Client: The target is the cell wall galactomannoprotein from Claviceps: MKFASPLLVLTAVSGAYSLVVPRDGKDTIEVLNRVQAAIDGLDDAVQDWTTDPTKTLEASNKLIGRLDNGTASVKAGPSMNLFDAVILLEPMATLKMHAQTLVDDMCAKKQKIESQGLCDAVRSQIDEIDTSSKSLVDATISKIPDYVQAIAKFAAQPIMDSIDMAKQAFSEKNCVHHS

The starting minibinder is: NPGETPEERRERILREGIDHILDFARRMRRFRDRRDEYEEEHERDEEIRRRFQEEYRRFQRIVEYVQRFFLADFEEDPDEMERQLRRFRRAAAQ

Here is the predicted structure of the unmutated complex.
Amino acid sequence: MKFASPLLVLTAVSGAYSLVVPRDGKDTIEVLNRVQAAIDGLDDAVQDWTTDPTKTLEASNKLIGRLDNGTASVKAGPSMNLFDAVILLEPMATLKMHAQTLVDDMCAKKQKIESQGLCDAVRSQIDEIDTSSKSLVDATISKIPDYVQAIAKFAAQPIMDSIDMAKQAFSEKNCVHHS
Amino acid sequence: NPGETPEERRERILREGIDHILDFARRMRRFRDRRDEYEEEHERDEEIRRRFQEEYRRFQRIVEYVQRFFLADFEEDPDEMERQLRRFRRAAAQ
């Protein structure tokens, strides 16, 4: 990057103004809120699921759509400053809690998933969610200052760990249909 | 911290710093919400505006420590990270 090295130049140019803007990053917070709501909608569908997986699949596809739309929104939006990144830490921590709850509830349904022959479908949905989540994280990282990007990756890692847990729990080894 | 590698020490300091900075982020959001609420309720402008300006200046000073903390992490300097985290915590406690 042309000016990534002179981080002090960025602070000197907009010092007081960049420090004031608690309203910056509003679009990214809204993306995270929409993703959280879609996670909760999927969690509700998983908890309510008995035999017909249609509503669970619809909720899963809605989450994927929110992640993809969120990625596009972040890419189209303005760059964020230090204040914007700091303000995102709270909704990211909350999102991790909701993501882990969803994974735990999916794991509680593992035997039923196996008995209905849904392991391949669940693996496919988890892989799509993983891909779309990584895209959103990468888009967000591209919009914050270089010196804060390690914090964004650090804050995102627990969410990615929850997804990795789901991938392992429903892997071909751990989620099987007896033929 | 016995048996801690330099990378482990830096990550521990980073995690501790993030926890305290999250507390500060909540205060920043409450400041924003109060300011937005004032605009909706049309209270006496001069006194309340002065209070927001004073709190804004306080946040500016505190955020400079947060910035230096993250720059120190970027430069992989855990001693400087500890110094800036201590300064941040002292300023944020006031």
């Amino acid at each position: 990057m042309k000016f990534a090295s002179p981080l002090l130049v960025l602070t000197a140019v907009s010092g007081a103004y960049s420090l004031v803007v608690p309203r910056d990053g509003k679009d990214t917070i809204e993306v995270l809120n929409r993703v959280q709501a879609a996670i909760d909608g999927l969690d509700d569908a998983v908890q309510d699921w008995t035999t017909d997986p249609t509503k669970t699949l619809e909720a899963s596809n809605k989450l994927i759509g929110r992640l993809d739309n969120g990625t596009a929104s972040v890419k189209a939006g303005p760059s964020m400053n230090l204040f914007d990144a700091v303000i995102l830490l709270e909704p990211m921590a909350t999102l991790k809690m909701h993501a882990q709850t969803l994974v735990d509830d999916m794991c509680a349904k593992k035997q039923k998933i196996e008995s209905q022959g849904l392991c391949d479908a669940v693996r496919s949905q988890i892989d799509e969610i993983d891909t779309s989540s990584k895209s959103l994280v990468d888009a967000t990282i591209s919009k914050i200052p270089d010196y804060v990007q390690a914090i964004a990756k650090f804050a995102a890692q627990p969410i990615m760990d929850s997804i990795d847990m789901a991938k392992q729990a429903f892997s071909e080894k751990n989620c099987v249909h007896h033929s | 911290n016995p048996g801690e590698t330099p990378e482990e020490r830096r990550e521990r300091i980073l995690r501790e710093g993030i926890d305290h900075i999250l507390d500060f982020a909540r205060r920043m959001r409450r400041f924003r919400d109060r300011r937005d609420e004032y605009e909706e309720e049309h209270e006496r402008d001069e006194e309340i505006r002065r209070r927001f300006q004073e709190e804004y200046r306080r946040f500016q000073r505190i955020v400079e420590y947060v910035q230096r903390f993250f720059l120190a992490d970027f430069e992989e300097d855990p001693d400087e990270m500890e110094r800036q985290l201590r300064r941040f915590r002292r300023a944020a406690a006031q």

Consultant: The structures and binding effects that follow may be plausible, but all are computed, not measured.

Client: What happens with Y to R at position 56 and Q to R at position 67 of the binder?

Consultant: Predicted affinity is essentially unchanged. Neither residue at 56 makes a lasting contact, while R67 keeps the target's Y147 and adds L82. Binder F70 gains target V148, but binder R29 loses target I87. The starting design remains the parent sequence.

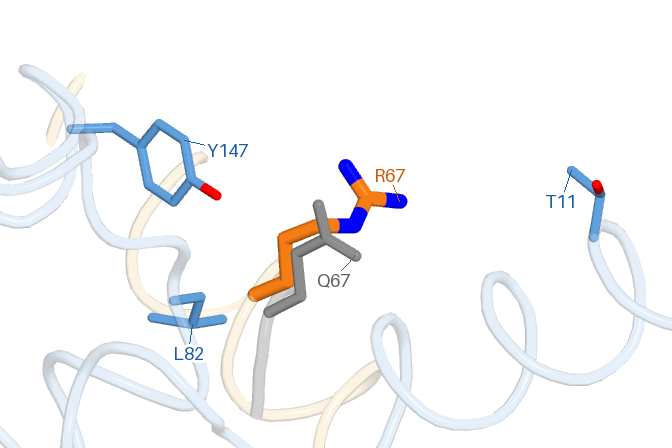
Q to R at position 67, with the old side chain gray, the new one orange, and target T11, L82 and Y147 blue. These views use one predicted model apiece and draw its polar contacts as dashes; the description keeps to bonds found in a majority of the models.

Client: And R to W at position 32 with L to V at position 71?

Consultant: This mutant scores below the parent sequence. Originally R32 grazes the target's I29, and L71 has no regular partner. The mutant cannot be placed reliably on the target, so contacts cannot explain the drop.

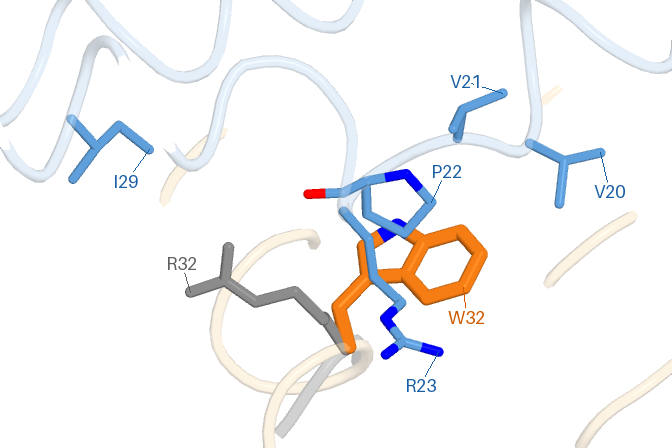
R to W at position 32, overlaid on the parent's pose, with target V20 to R23 and I29.

Client: What about V to E at position 66?

Consultant: Predicted affinity decreases sharply. V66 has no consistent target contact, and no dependable pose emerges for E66. Possibly a charge here disturbs the binder's own packing or sits badly near a hydrophobic surface.

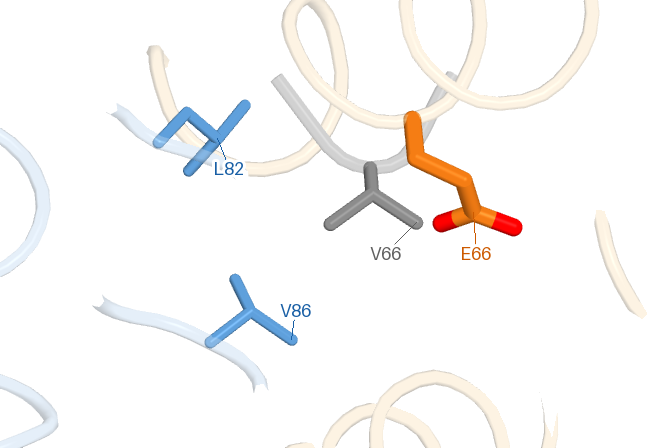
V to E at position 66, with target L82 and V86.

Client: I to L at position 18, together with V to I at position 63?

Consultant: The pair is expected to enhance affinity greatly, and becomes the parent sequence. In the first helix, L18 retains the contact with target F154. In the second, the larger I63 keeps target L82 and also reaches F83. Binder R32 gains target K26 too. Fuller hydrophobic packing may be the reason, though neither mutation is tested alone.

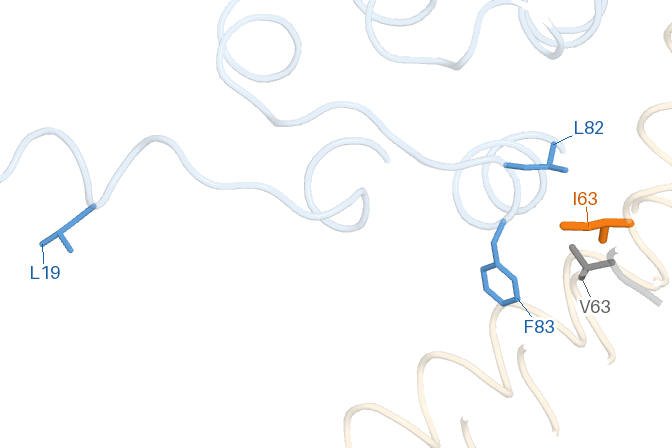
V to I at position 63, with target L19, L82 and F83.

Client: How about R to N at position 26 and R to D at position 32?

Consultant: That is predicted to weaken binding severely. N26 still meets the target's E90 but loses the salt bridge. R32 lies against target K26 and I87, whereas D32 touches P22 in a shifted pose. Removing a positive charge beside K26 looks attractive, but any benefit seems outweighed by the lost interactions.

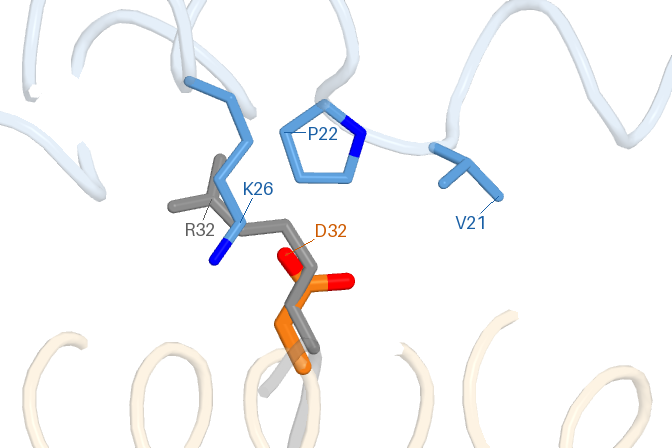
R to D at position 32, with the old binder overlaid on the new pose and target V21, P22 and K26.

Client: R to L at position 32, plus I to Y at position 63?

Consultant: Predicted affinity decreases. L32 trades target K26 and I87 for F83. Y63 keeps target L82 and F83 and hydrogen-bonds to the F83 backbone. However, the binder moves, and its M28, D36 and Y56 lose their respective contacts with target I87, K26 and F83, which may cost more than the new bond returns.

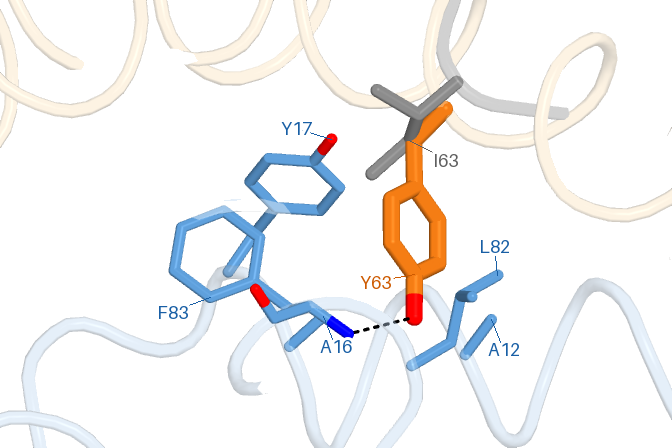
I to Y at position 63, with the old binder overlaid on the new pose and target residues including Y17, L82 and F83.

Client: What if I to Y at position 63 comes with R to A at position 26?

Consultant: This also scores below the parent sequence. Y63 makes the same backbone bond, while A26 gives up the salt bridge and only brushes target E90. Despite new contacts elsewhere, the pose again moves and binder Y56 leaves target F83. Tyrosine may be too bulky here, but both mutants carry a second change.

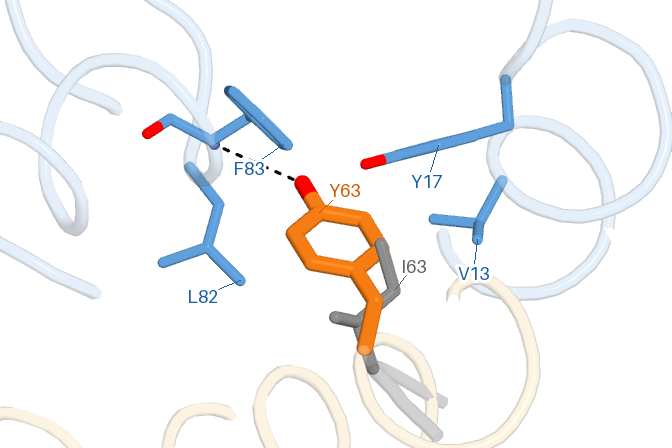
I to Y at position 63, with the old binder overlaid on the new pose and target V13, Y17, L82 and F83.

Client: M to L at position 28 and I to L at position 63?

Consultant: Predicted affinity increases, and this mutant becomes the parent sequence. L28 covers the target's F83, V86 and I87, as methionine does, while L63 adds V86 to L82 and F83. Binder L22 gains target A93, and binder R32 gains F83. Leucine's shape may suit this hydrophobic helix better at either position or both.

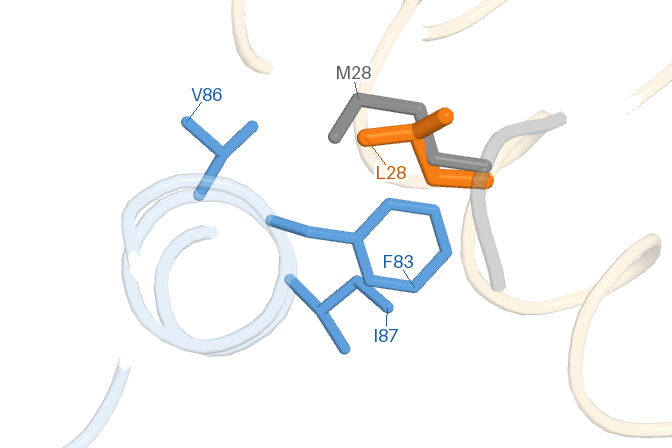
M to L at position 28, with target F83, V86 and I87.

Client: What does R to V at position 35 do?

Consultant: It is predicted to strengthen binding, and is carried forward. R35, in the first helix, has no stable partner, whereas valine rests against V21 in a target loop. The pose adjusts: binder R32 leaves target F83 for V21 and a salt bridge with D84, and binder D36 pairs with target R23. The gain plausibly reflects both the hydrophobic contact and these charge pairs.

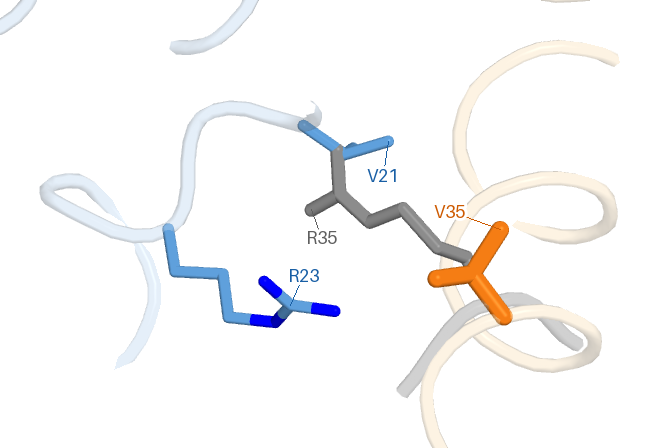
R to V at position 35, with the old binder overlaid on the new pose and target V21 and R23.

Client: E to D at position 11 with R to K at position 26?

Consultant: The mutant scores level with the parent sequence, which is kept. Both mutations preserve charge, and positions 11 and 26 still touch the target's F154 and E90, respectively.

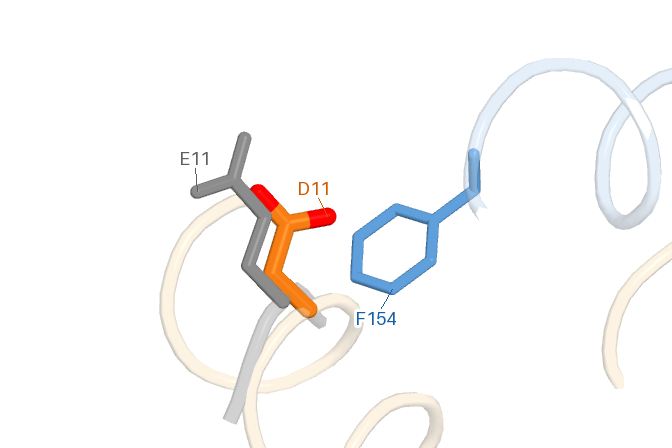
E to D at position 11, with target F154.

Client: And A to S at position 25 with R to V at position 49?

Consultant: Predicted affinity holds steady, so neither is adopted. S25 keeps alanine's contact with target V86 and adds hydrogen bonds to the backbone of V86, I87 and E90. These may only repay the cost of taking a hydroxyl out of water. Position 49 skims the target around Y17 either way.

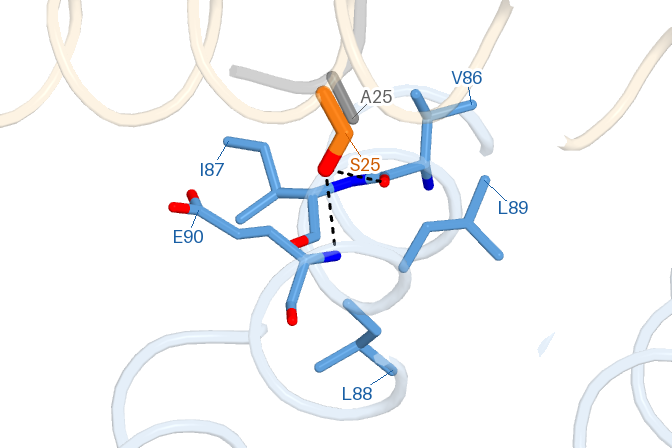
A to S at position 25, with target V86 to E90.

Client: F to Y at position 31 and E to D at position 39?

Consultant: No real change in affinity is expected, and the parent sequence stays. Either ring lies against the target's V21, and either acid pairs with its R23. Binder R29 loses target I87 without evident cost.

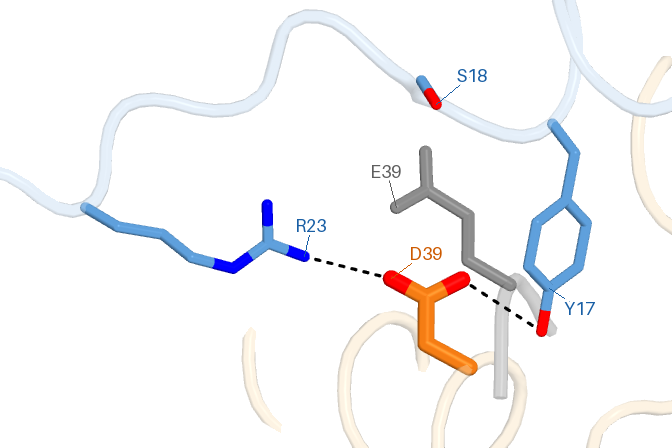
E to D at position 39, with target Y17, S18 and R23.

Client: What about L to W at position 14 with R to K at position 26?

Consultant: These are expected to reduce affinity. K26 stays against target E90, and W14 adds target A150 to I151 and F154. Yet binder E11 loses F154, and binder L18 and I21 lose target L89. Since K26 appears in an earlier neutral mutant, crowding by tryptophan is the likelier cause, though it is not isolated.

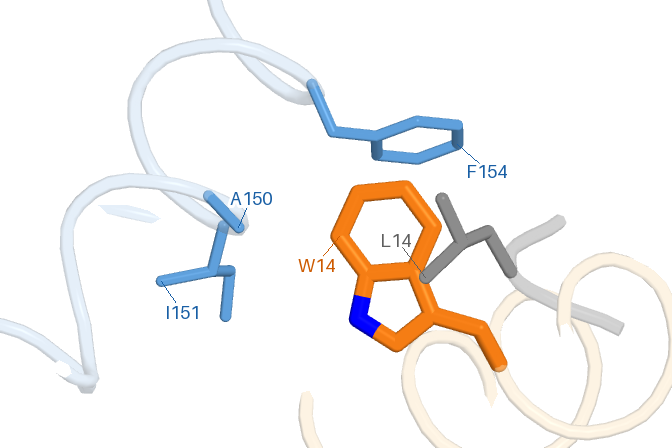
L to W at position 14, with target A150, I151 and F154.

Client: H to E at position 42?

Consultant: Predicted affinity stays about the same, and the mutation is not kept. Neither side chain at this binder loop position holds a contact with the target.

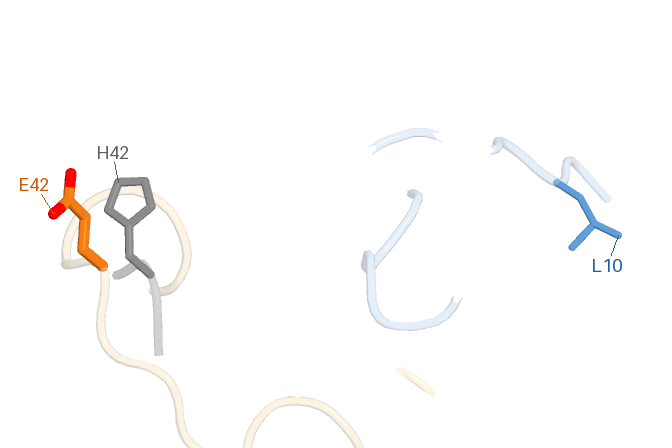
H to E at position 42, with target L10.

Client: And H to I at position 42 with L to E at position 71?

Consultant: This scores on a par with the parent sequence, which stands. I42 picks up target L19, and E71 touches target Y147 as leucine does. Binder Q53 and Y56 gain contacts, but the salt bridges from binder R32 and E39 disappear, as does Q67's hydrogen bond to target Y147. The gains and losses may cancel.

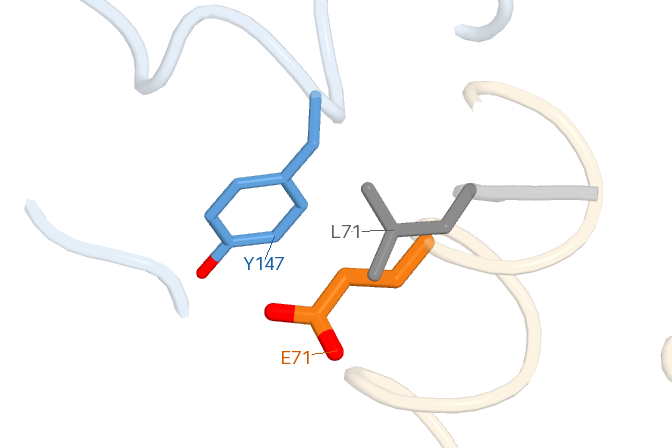
L to E at position 71, with target Y147.

Client: Which design comes out best overall?

Consultant: The one combining I to L at position 18, M to L at position 28, R to V at position 35 and V to L at position 63. It scores far above the start, and its interface is modelled with confidence: NPGETPEERRERILREGLDHILDFARRLRRFRDRVDEYEEEHERDEEIRRRFQEEYRRFQRILEYVQRFFLADFEEDPDEMERQLRRFRRAAAQ

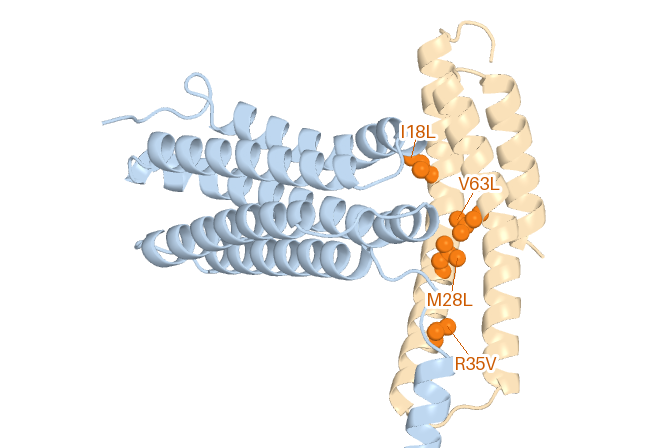
The whole final complex, with the target pale blue, the binder pale orange, and side chains that differ from the start as orange spheres.

Client: So what does this target want from a binder?

Consultant: The predictions favor medium-sized aliphatic side chains against its hydrophobic helices. Binder leucines 28 and 63 cover target L82, F83, V86 and I87, while leucines 14, 18 and 22 cover L89, A93, I151 and F154. Binder aromatics extend that surface, with F70 and F74 against target Y147 and Y56 spanning F83 and the loop around V21. That loop also suits a small hydrophobic residue, valine, at binder position 35.

Around this core, the favored design has complementary charges: binder R29 and R32 meet target E90 and D84, binder D36 meets R23 and K26, and binder E39 meets R23. Conservative changes at binder positions 11, 25, 26, 31 and 39 appear tolerated.

The predictions argue against glutamate at 66. Less certainly, because those mutations come in pairs, they also disfavor bulky aromatics at 14 and 63 and loss of the positive side chains at 26 and 32. An added contact or hydrogen bond brings no predicted gain by itself when the surrounding packing is lost.